# Mutating a minibinder against a DUF4258 domain-containing protein

The target was a DUF4258 domain-containing protein from Bacillota.

Target sequence: MKGLITINDFPYNINDLKNACKNKKIIWKEHATQRLLQRKILRDEVIQCVLNGEIIENYISDKPFASCLVFGYRGIDKPLHVVCSFDDEYIYIITAYIPDTIKFYDDLKTRKEN

Starting binder: MKYSPEAIEVLRQLRGMTFKQQMEFFKELFRRMREERRELARRGELTGEVKARMQALNDQYEIIKYDIIAGDIEFDDEFFAQLN

Computed backbone of the complex, before any changes:
């Protein structure tokens, strides 16, 4: 765990996640493996999304490590959402899905409040 | 997915909540489960069987949480009818 965390501080940033991917420090949770297969999403597409992505939601209270939602692209006009966490060395891929405008506004970054 | 009776009850409690309320529900649910695990361990009652059961419940609740985040669950009559 990175040092003390305030209520508004998230313990890592997108660059930490990108570096973990670049260094091949990636752990695929079983749930992620199942959902990627069901949704026909390649592991390389998830990595590409993180490498060019940004954090759009955080779940700071998740244990053992805070998790977040990353928005990025797996190709031109091919958006992806990746849920992951980070333990100061490894990125843990928890799940990934293709976002739509049912639950998110047109930017695919802002969740609708319903 | 086939849900345990405990998971079905969690799904019923989540119905009618906003996304924020659902995330807060899970935060509190996991906190209570961690406290129960700690108390059982302190009393010498966290046997292998008990530990495995608590982990299985935790795994189901995590799957539900992340399926909600992904927008895979609509909390409507059709969804709940399919759970039977």
């Amino acid at each position: 765990m990175k040092g003390l965390i305030t209520i508004n501080d998230f313990p890592y940033n997108i660059n930490d996640l990108k570096n973990a991917c670049k260094n091949k420090k990636i752990i695929w949770k079983e749930h992620a493996t199942q959902r990627l297969l069901q949704r026909k999403i390649l592991r390389d597409e998830v990595i590409q999304c993180v490498l060019n992505g940004e954090i759009i939601e955080n779940y700071i209270s998740d244990k053992p490590f805070a998790s977040c939602l990353v928005f990025g692209y797996r190709g031109i006009d091919k958006p992806l959402h990746v849920v992951c966490s980070f333990d100061d060395e490894y990125i843990y891929i928890i799940t990934a899905y293709i976002p739509d405008t049912i639950k998110f506004y047109d930017d695919l970054k802002t969740r609708k409040e319903n | 997915m086939k849900y345990s009776p405990e998971a079905i009850e969690v799904l019923r409690q989540l119905r009618g909540m906003t996304f924020k309320q659902q995330m807060e529900f899970f935060k509190e649910l996991f906190r209570r489960m961690r406290e129960e695990r700690r108390e059982l361990a302190r009393r010498g009652e966290l046997t292998g069987e008990v530990k495995a059961r608590m982990q299985a419940l935790n795994d189901q609740y995590e799957i539900i949480k992340y399926d909600i985040i992904a927008g895979d669950i609509e909390f409507d009559d059709e969804f709940f009818a399919q759970l039977n």

Every structure and binding effect described here was predicted by computation rather than measured.

## Step 1: Ile63→Thr

Ile63, in the binder's third helix, rested against target His31. Following the mutation, the complex showed improved predicted binding, and the variant became the incumbent. Thr63 kept that contact, while binder Tyr66 also reached the histidine and binder Asp67 gained a salt bridge to target Arg39. A smaller, more polar side chain may have let the helix settle better.

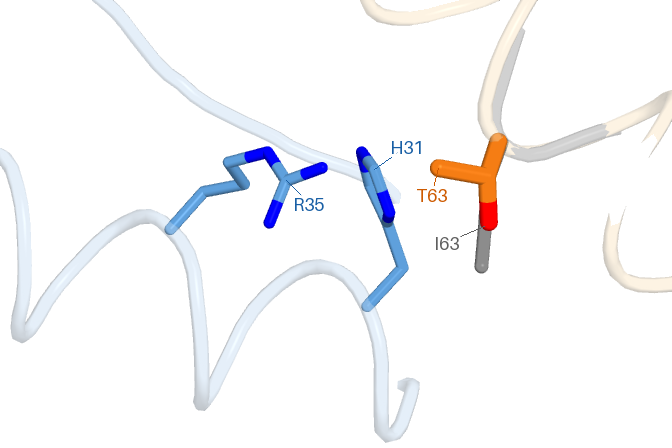
Ile63→Thr beside target His31 and Arg35, with the old side chain gray, the new one orange and target residues blue. Here and below, any dashes link polar atoms that lie close in one sampled model; a bond that most other predictions lack is treated as absent in the text.

## Step 2: Phe19→Arg, Tyr66→His, Ala70→Leu

Phe19, in the binder's second helix, touched target Arg111. Binder Tyr66 met target His31, Val83 and Ile94 and hydrogen-bonded to target Asp62; binder Ala70 lay against target Tyr97. Checked in silico, the trio looked like a severe downgrade. No reliable bound structure emerged, so charge repulsion at position 19 and crowding at 70 remained guesses.

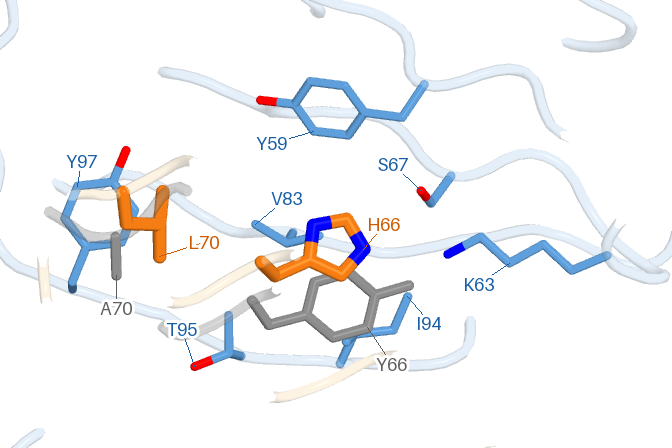
Tyr66→His and Ala70→Leu near target Val83, Ile94 and Tyr97.

## Step 3: Lys27→Ala, Phe30→Tyr, Glu62→Gln

In binder helix 2, Lys27 touched target Ser61; binder Phe30 and Glu62 had no steady partners. There was reason to expect stronger binding from these mutations, and all were carried forward. Tyr30 and Gln62 both packed against target Phe65, Ala27 only grazed the target, and binder Phe19 and Met23 reached target Tyr59. Better coverage of these aromatic rings probably helped, though no single mutation could be credited.

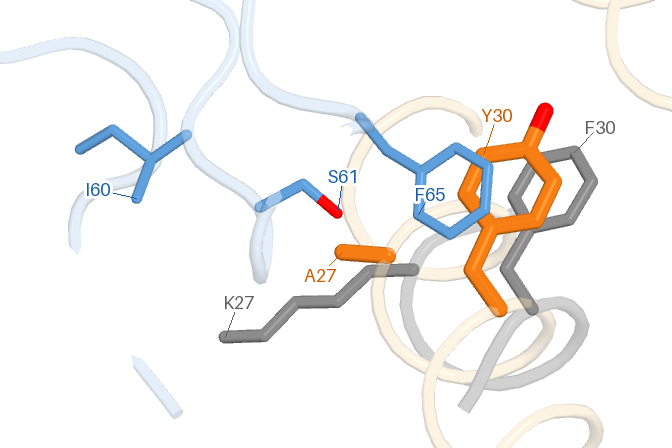
Lys27→Ala and Phe30→Tyr near target Ile60, Ser61 and Phe65.

## Step 4: Ala27→Gln, Tyr30→Leu, Asp67→Glu

Binder Ala27 skimmed target Ile60 and Ser61, Tyr30 covered target Phe65, and Asp67 paired with target Arg35. Following the mutations, modelled binding was greatly impaired. Glu67 kept the salt bridge and Gln27 met target Ser61, but Leu30 found no partner and binder Thr63 left target His31. Losing the ring at position 30 plausibly contributed.

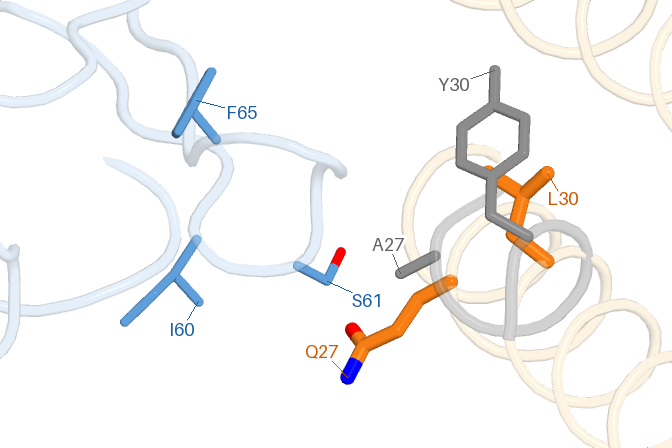
Ala27→Gln and Tyr30→Leu beside target Ile60, Ser61 and Phe65.

## Step 5: Tyr30→Phe, Arg34→Asp, Tyr66→Arg

Binder Tyr30 touched target Phe65, and Arg34 formed a salt bridge with target Asp62. Binder Tyr66 lay on target His31, Val83 and Ile94, now hydrogen-bonding to target Ser67. In silico, this looked like a major downgrade. Phe30 and Asp34 made no steady contacts, and Arg66 lost target Val83 and Ser67. A charged side chain probably suited that largely hydrophobic patch poorly.

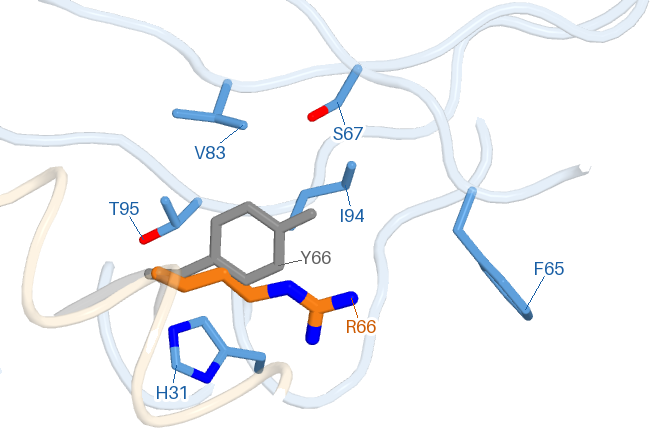
Tyr66→Arg among target His31, Ser67, Val83 and Ile94.

## Step 6: Arg34→Asp

Here binder Arg34, the helix 2 partner of target Asp62, was changed alone. There was reason to expect weaker binding. The salt bridge disappeared, as one would anticipate with two acids, and binder Tyr30 came off target Phe65. The loss was smaller than in step 5, suggesting that the other mutations there had added to the damage.

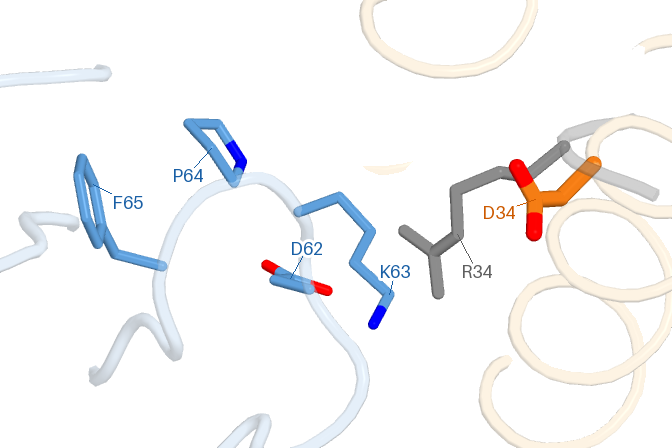
Arg34→Asp near target Asp62, Lys63 and Phe65.

## Step 7: Arg37→Val

Arg37, further along binder helix 2, had no steady target contact. Following its replacement, the complex showed impaired predicted binding. Val37 had no partner either, yet binder Met23, Tyr30 and Arg34 lost packing contacts. The effect was presumably indirect, perhaps reflecting valine's modest helix propensity.

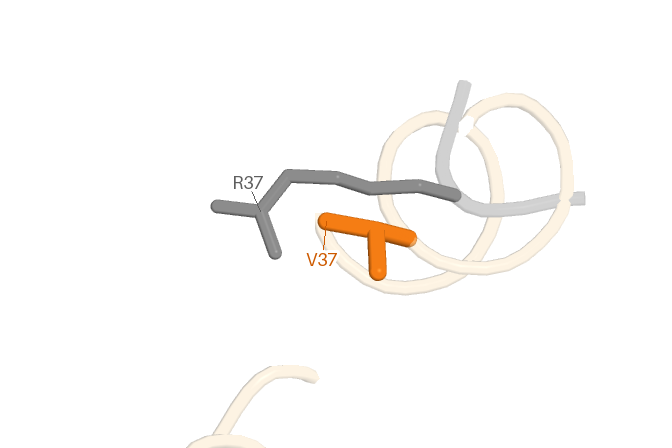
Arg37→Val, with no target residue close enough to draw.

## Step 8: Asp59→Gly

Asp59, in binder helix 3, also lacked a steady partner. Checked computationally, glycine looked like a downgrade. It made no contact itself, but binder Met23 and Tyr30 lost their packing and binder Tyr66 its hydrogen bond to target Ser67. Glycine's flexibility may have loosened the helix.

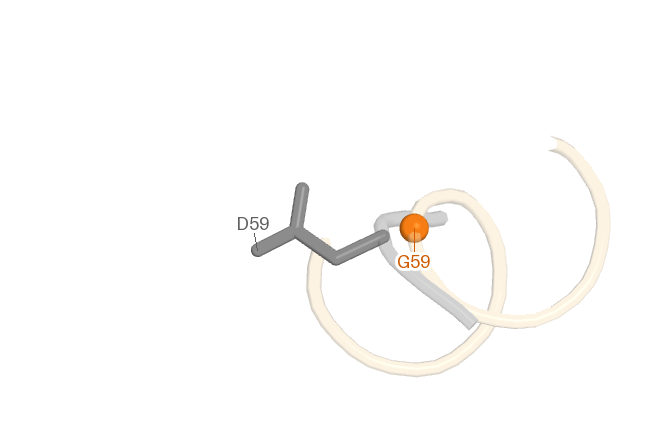
Asp59→Gly, with no target residue within drawing range.

## Step 9: Arg34→Leu, Tyr66→Met, Glu74→Gln

Binder Arg34 and the loop residue Glu74 paired with target Asp62 and Lys103 respectively, while binder Tyr66 occupied the patch around target Val83. There was reason to expect much weaker binding. The binder shifted, and both salt bridges vanished. Met66 still packed into the patch but lacked tyrosine's hydrogen bond, suggesting that hydrophobic contact could not make up for the polar losses.

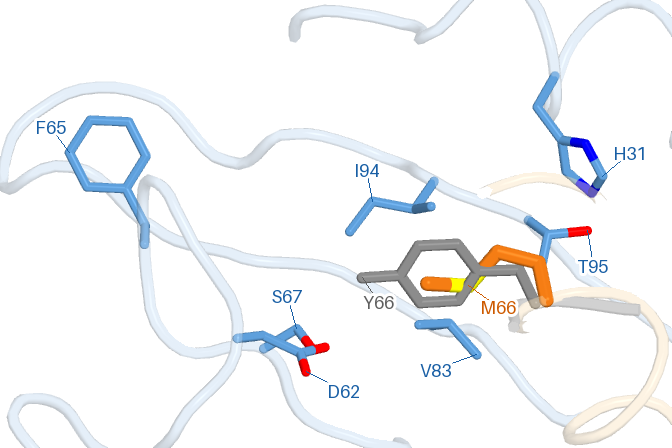
Tyr66→Met among target His31, Val83, Ile94 and Thr95.

## Step 10: Phe19→Ala

Binder Phe19 lay against target Tyr59 and Arg111. Following this truncation alone, predicted binding was severely impaired, and the binder could not be placed with confidence. The ring probably served as an anchor, offering a broad face to the tyrosine and arginine that a methyl group could not replace.

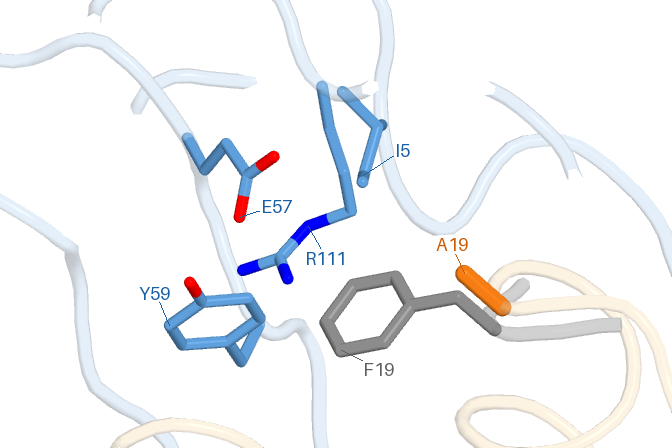
Phe19→Ala laid onto the earlier design's pose, near target Tyr59 and Arg111.

## Step 11: Thr18→Ser, Phe19→Tyr, Glu24→Lys

Binder Thr18, in a loop, had no steady partner, Phe19 met target Tyr59 and Arg111, and binder Glu24 touched target Leu4. In silico, the set looked like a large downgrade. Tyr19 hydrogen-bonded to target Glu57, Tyr59 and Arg111, and Ser18 touched target Asn114, but binder Lys24, Tyr30 and Arg34 lost contacts. The new bonds may not have repaid those losses and the cost of desolvating a hydroxyl.

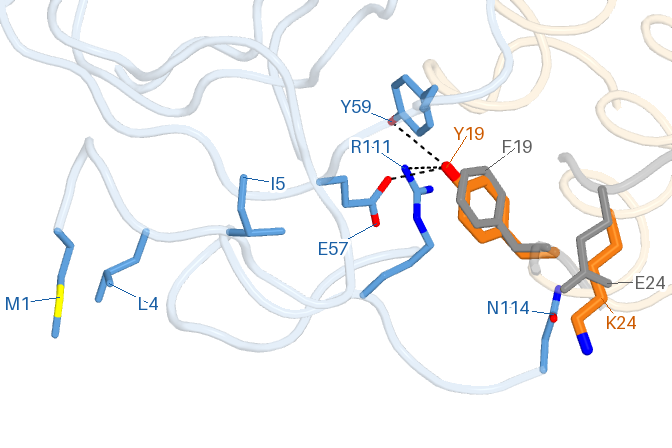
Phe19→Tyr and Glu24→Lys near target Leu4, Glu57, Tyr59 and Arg111.

## Step 12: Ala27→Gln, Tyr30→Phe, Arg34→Lys

Binder Ala27 grazed target Ser61, Tyr30 met target Phe65, and Arg34 paired with target Asp62. There was reason to expect these mutations to weaken binding. Gln27 packed against target Ser61, but neither Phe30 nor Lys34 held a partner. Keeping a ring and a positive charge seemed insufficient here; the hydroxyl and arginine's reach may have mattered.

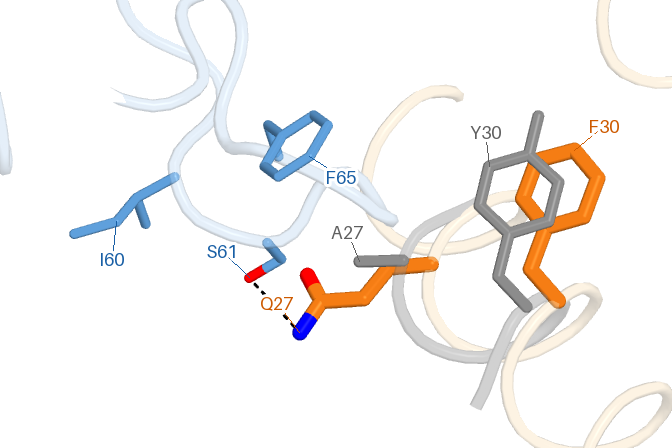
Ala27→Gln and Tyr30→Phe beside target Ile60, Ser61 and Phe65.

## Step 13: Lys65→Val, Tyr66→Gln, Ala70→Trp

Binder Lys65 brushed target Tyr59, Phe65 and Ser67, binder Tyr66 covered the patch around target Val83, and Ala70 faced target Tyr97. Following the mutations, computed binding fell sharply, leaving no dependable bound structure. Removing the ring at 66 and forcing a bulky one in at 70 were both plausible causes.

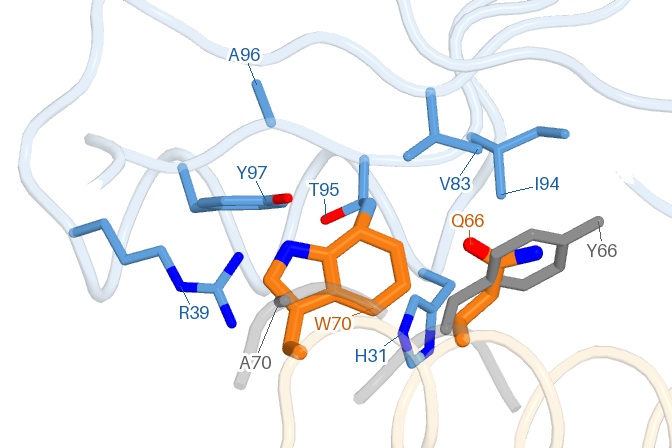
Tyr66→Gln and Ala70→Trp near target His31, Val83, Ile94 and Tyr97.

## Step 14: Phe19→Ala, Glu24→Gln, Lys65→Arg

Binder Phe19 engaged target Tyr59 and Arg111, binder Glu24 touched target Leu4, and binder Lys65 made only glancing contacts. Checked in silico, this looked like a severe downgrade. No trustworthy placement emerged. Phe19→Ala had done as much alone, and the accompanying mutations evidently did not rescue it.

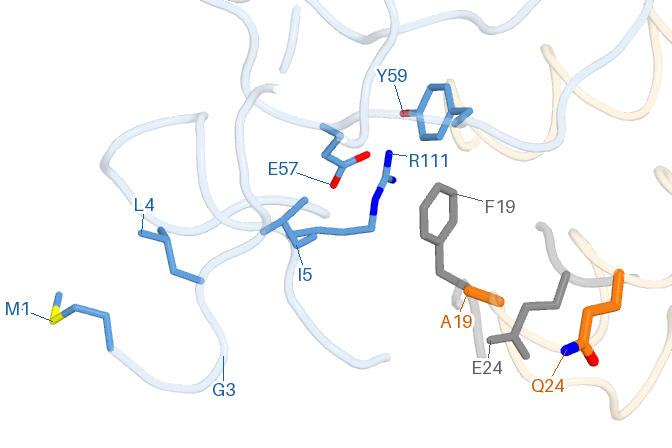
Phe19→Ala and Glu24→Gln near target Leu4, Tyr59 and Arg111.

## Step 15: Ala27→Gln, Tyr30→Gln, Asp67→Gln

Binder Ala27 lay near target Ser61, Tyr30 against target Phe65, and Asp67 opposite target Arg35. There was reason to expect far weaker binding. The binder moved, and although Gln27 met target Ser61, Gln30 and Gln67 only brushed the surface. Losing aromatic packing and a salt bridge together probably accounted for the drop.

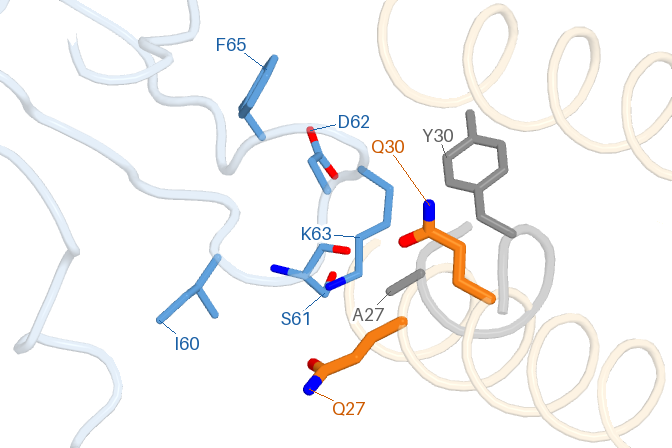
Ala27→Gln and Tyr30→Gln near target Ser61, Asp62 and Phe65.

## Step 16: Arg32→Lys, Arg34→Asp, Lys65→Met

Binder Arg32 had no steady partner, Arg34 paired with target Asp62, and Lys65 skimmed target Tyr59, Phe65 and Ser67. Following the mutations, predicted binding improved, and this became the incumbent. Lys32 and Asp34 made no steady contacts, but binder Met65 and Tyr30 packed against target Ile60, and binder Thr18 reached target Asn114. Since Arg34→Asp alone had been unfavorable, its companions apparently compensated. The hydrophobic Met65 was the likelier contributor, though it was never tested alone.

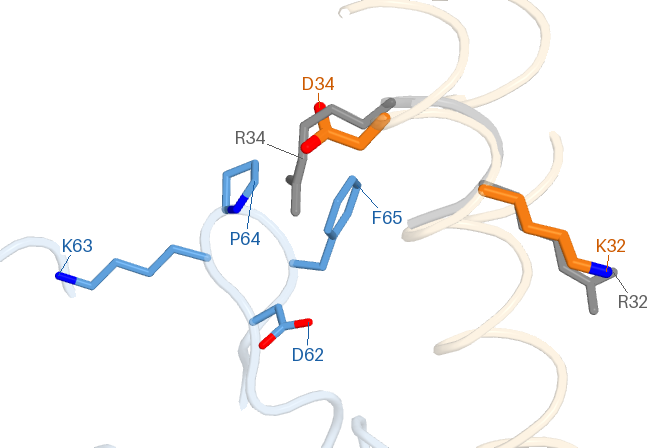
Arg34→Asp and Arg32→Lys, shown with target Asp62, Lys63 and Phe65.

## Step 17: Lys20→Phe, Glu24→Met, Asp72→Gln

Binder Lys20 grazed target Leu4, Glu24 now had no steady partner, and the loop residue Asp72 paired with target Arg39. In silico, the set looked like a major downgrade. Gln72 made a hydrogen bond in place of the salt bridge, while Phe20 and Met24 found little or nothing to pack against. The binder had probably traded useful charge for exposed hydrophobic surface.

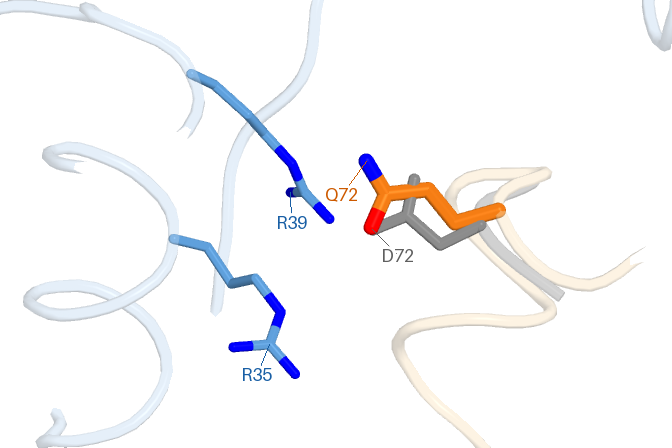
Asp72→Gln beside target Arg35 and Arg39.

## Step 18: Ala27→Tyr, Tyr66→Met, Ala70→Tyr

Binder Ala27 brushed target Lys2, Gly3 and Ile60, binder Tyr66 held its patch and its bond to target Ser67, and Ala70 met target Tyr97. There was reason to expect much weaker binding. With no reliable complex to inspect, I could only suspect crowding by the new tyrosines, together with the loss of the original one.

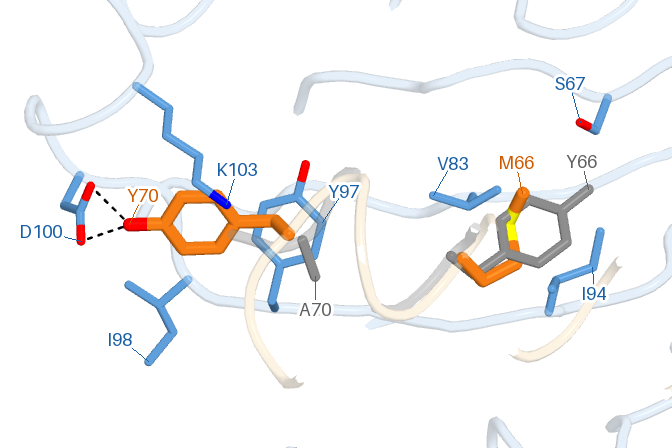
Tyr66→Met and Ala70→Tyr near target Ser67, Val83, Ile94 and Tyr97.

## Step 19: Met1→Gln, Phe26→Val, Asp67→Ser

Binder Met1 and Phe26 lightly touched target Arg35 and Ile60 respectively, and binder Asp67 paired with that arginine. Following the mutations, modelled binding was greatly impaired. Gln1 and Val26 had no steady partners, Ser67 merely grazed the arginine, and binder Thr63 and Tyr66 left target His31. The lost salt bridge was a likely contributor, although shrinking Phe26 might also have disturbed the fold.

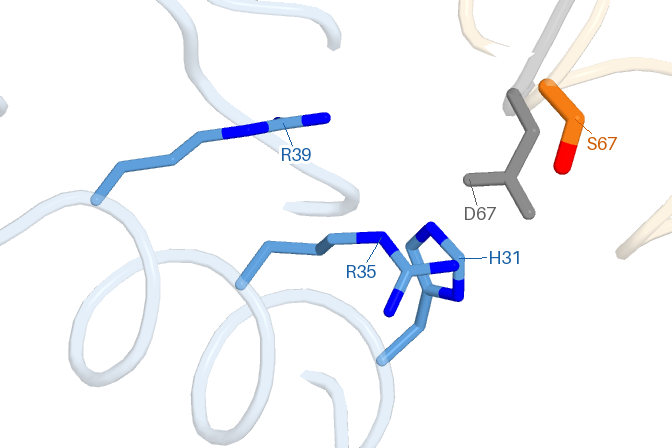
Asp67→Ser near target His31, Arg35 and Arg39.

## The final design and what the target wants

The best design came from step 16, with predicted binding far better than at the start. It carried Lys27→Ala, Phe30→Tyr, Arg32→Lys, Arg34→Asp, Glu62→Gln, Ile63→Thr and Lys65→Met.

Final binder: MKYSPEAIEVLRQLRGMTFKQQMEFFAELYRKMDEERRELARRGELTGEVKARMQALNDQYQTIMYDIIAGDIEFDDEFFAQLN

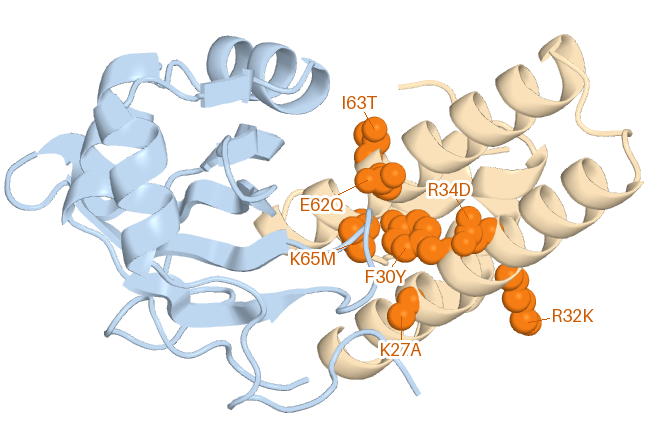
The final complex, with the target pale blue, the binder pale orange and side chains that differ from the start as orange spheres.

The predictions favored aromatic anchors on the binder: Phe19 against target Tyr59 and Arg111, Tyr30 against target Ile60 and Phe65, and Tyr66 on target His31, Val83 and Ile94 with a hydrogen bond to target Ser67. Around these they favored a compact Thr63 by target His31, a hydrophobic Met65 by target Ile60 and a small Ala70 by target Tyr97, with the binder's acidic Asp67 and Asp72 facing target Arg35 and Arg39. Binder Ile69, never varied, packed against target Tyr59 and made backbone hydrogen bonds to target Tyr97 and Arg111. Among these positions only 19 and 63 were tested alone, so the other preferences were less certain.

The predictions disfavored designs that replaced those rings, put bulk at binder positions 27 or 70, or neutralized those aspartates. They also disfavored valine at 37 and glycine at 59, suggesting that a binder to this target needs good helix formers even where it makes no contact.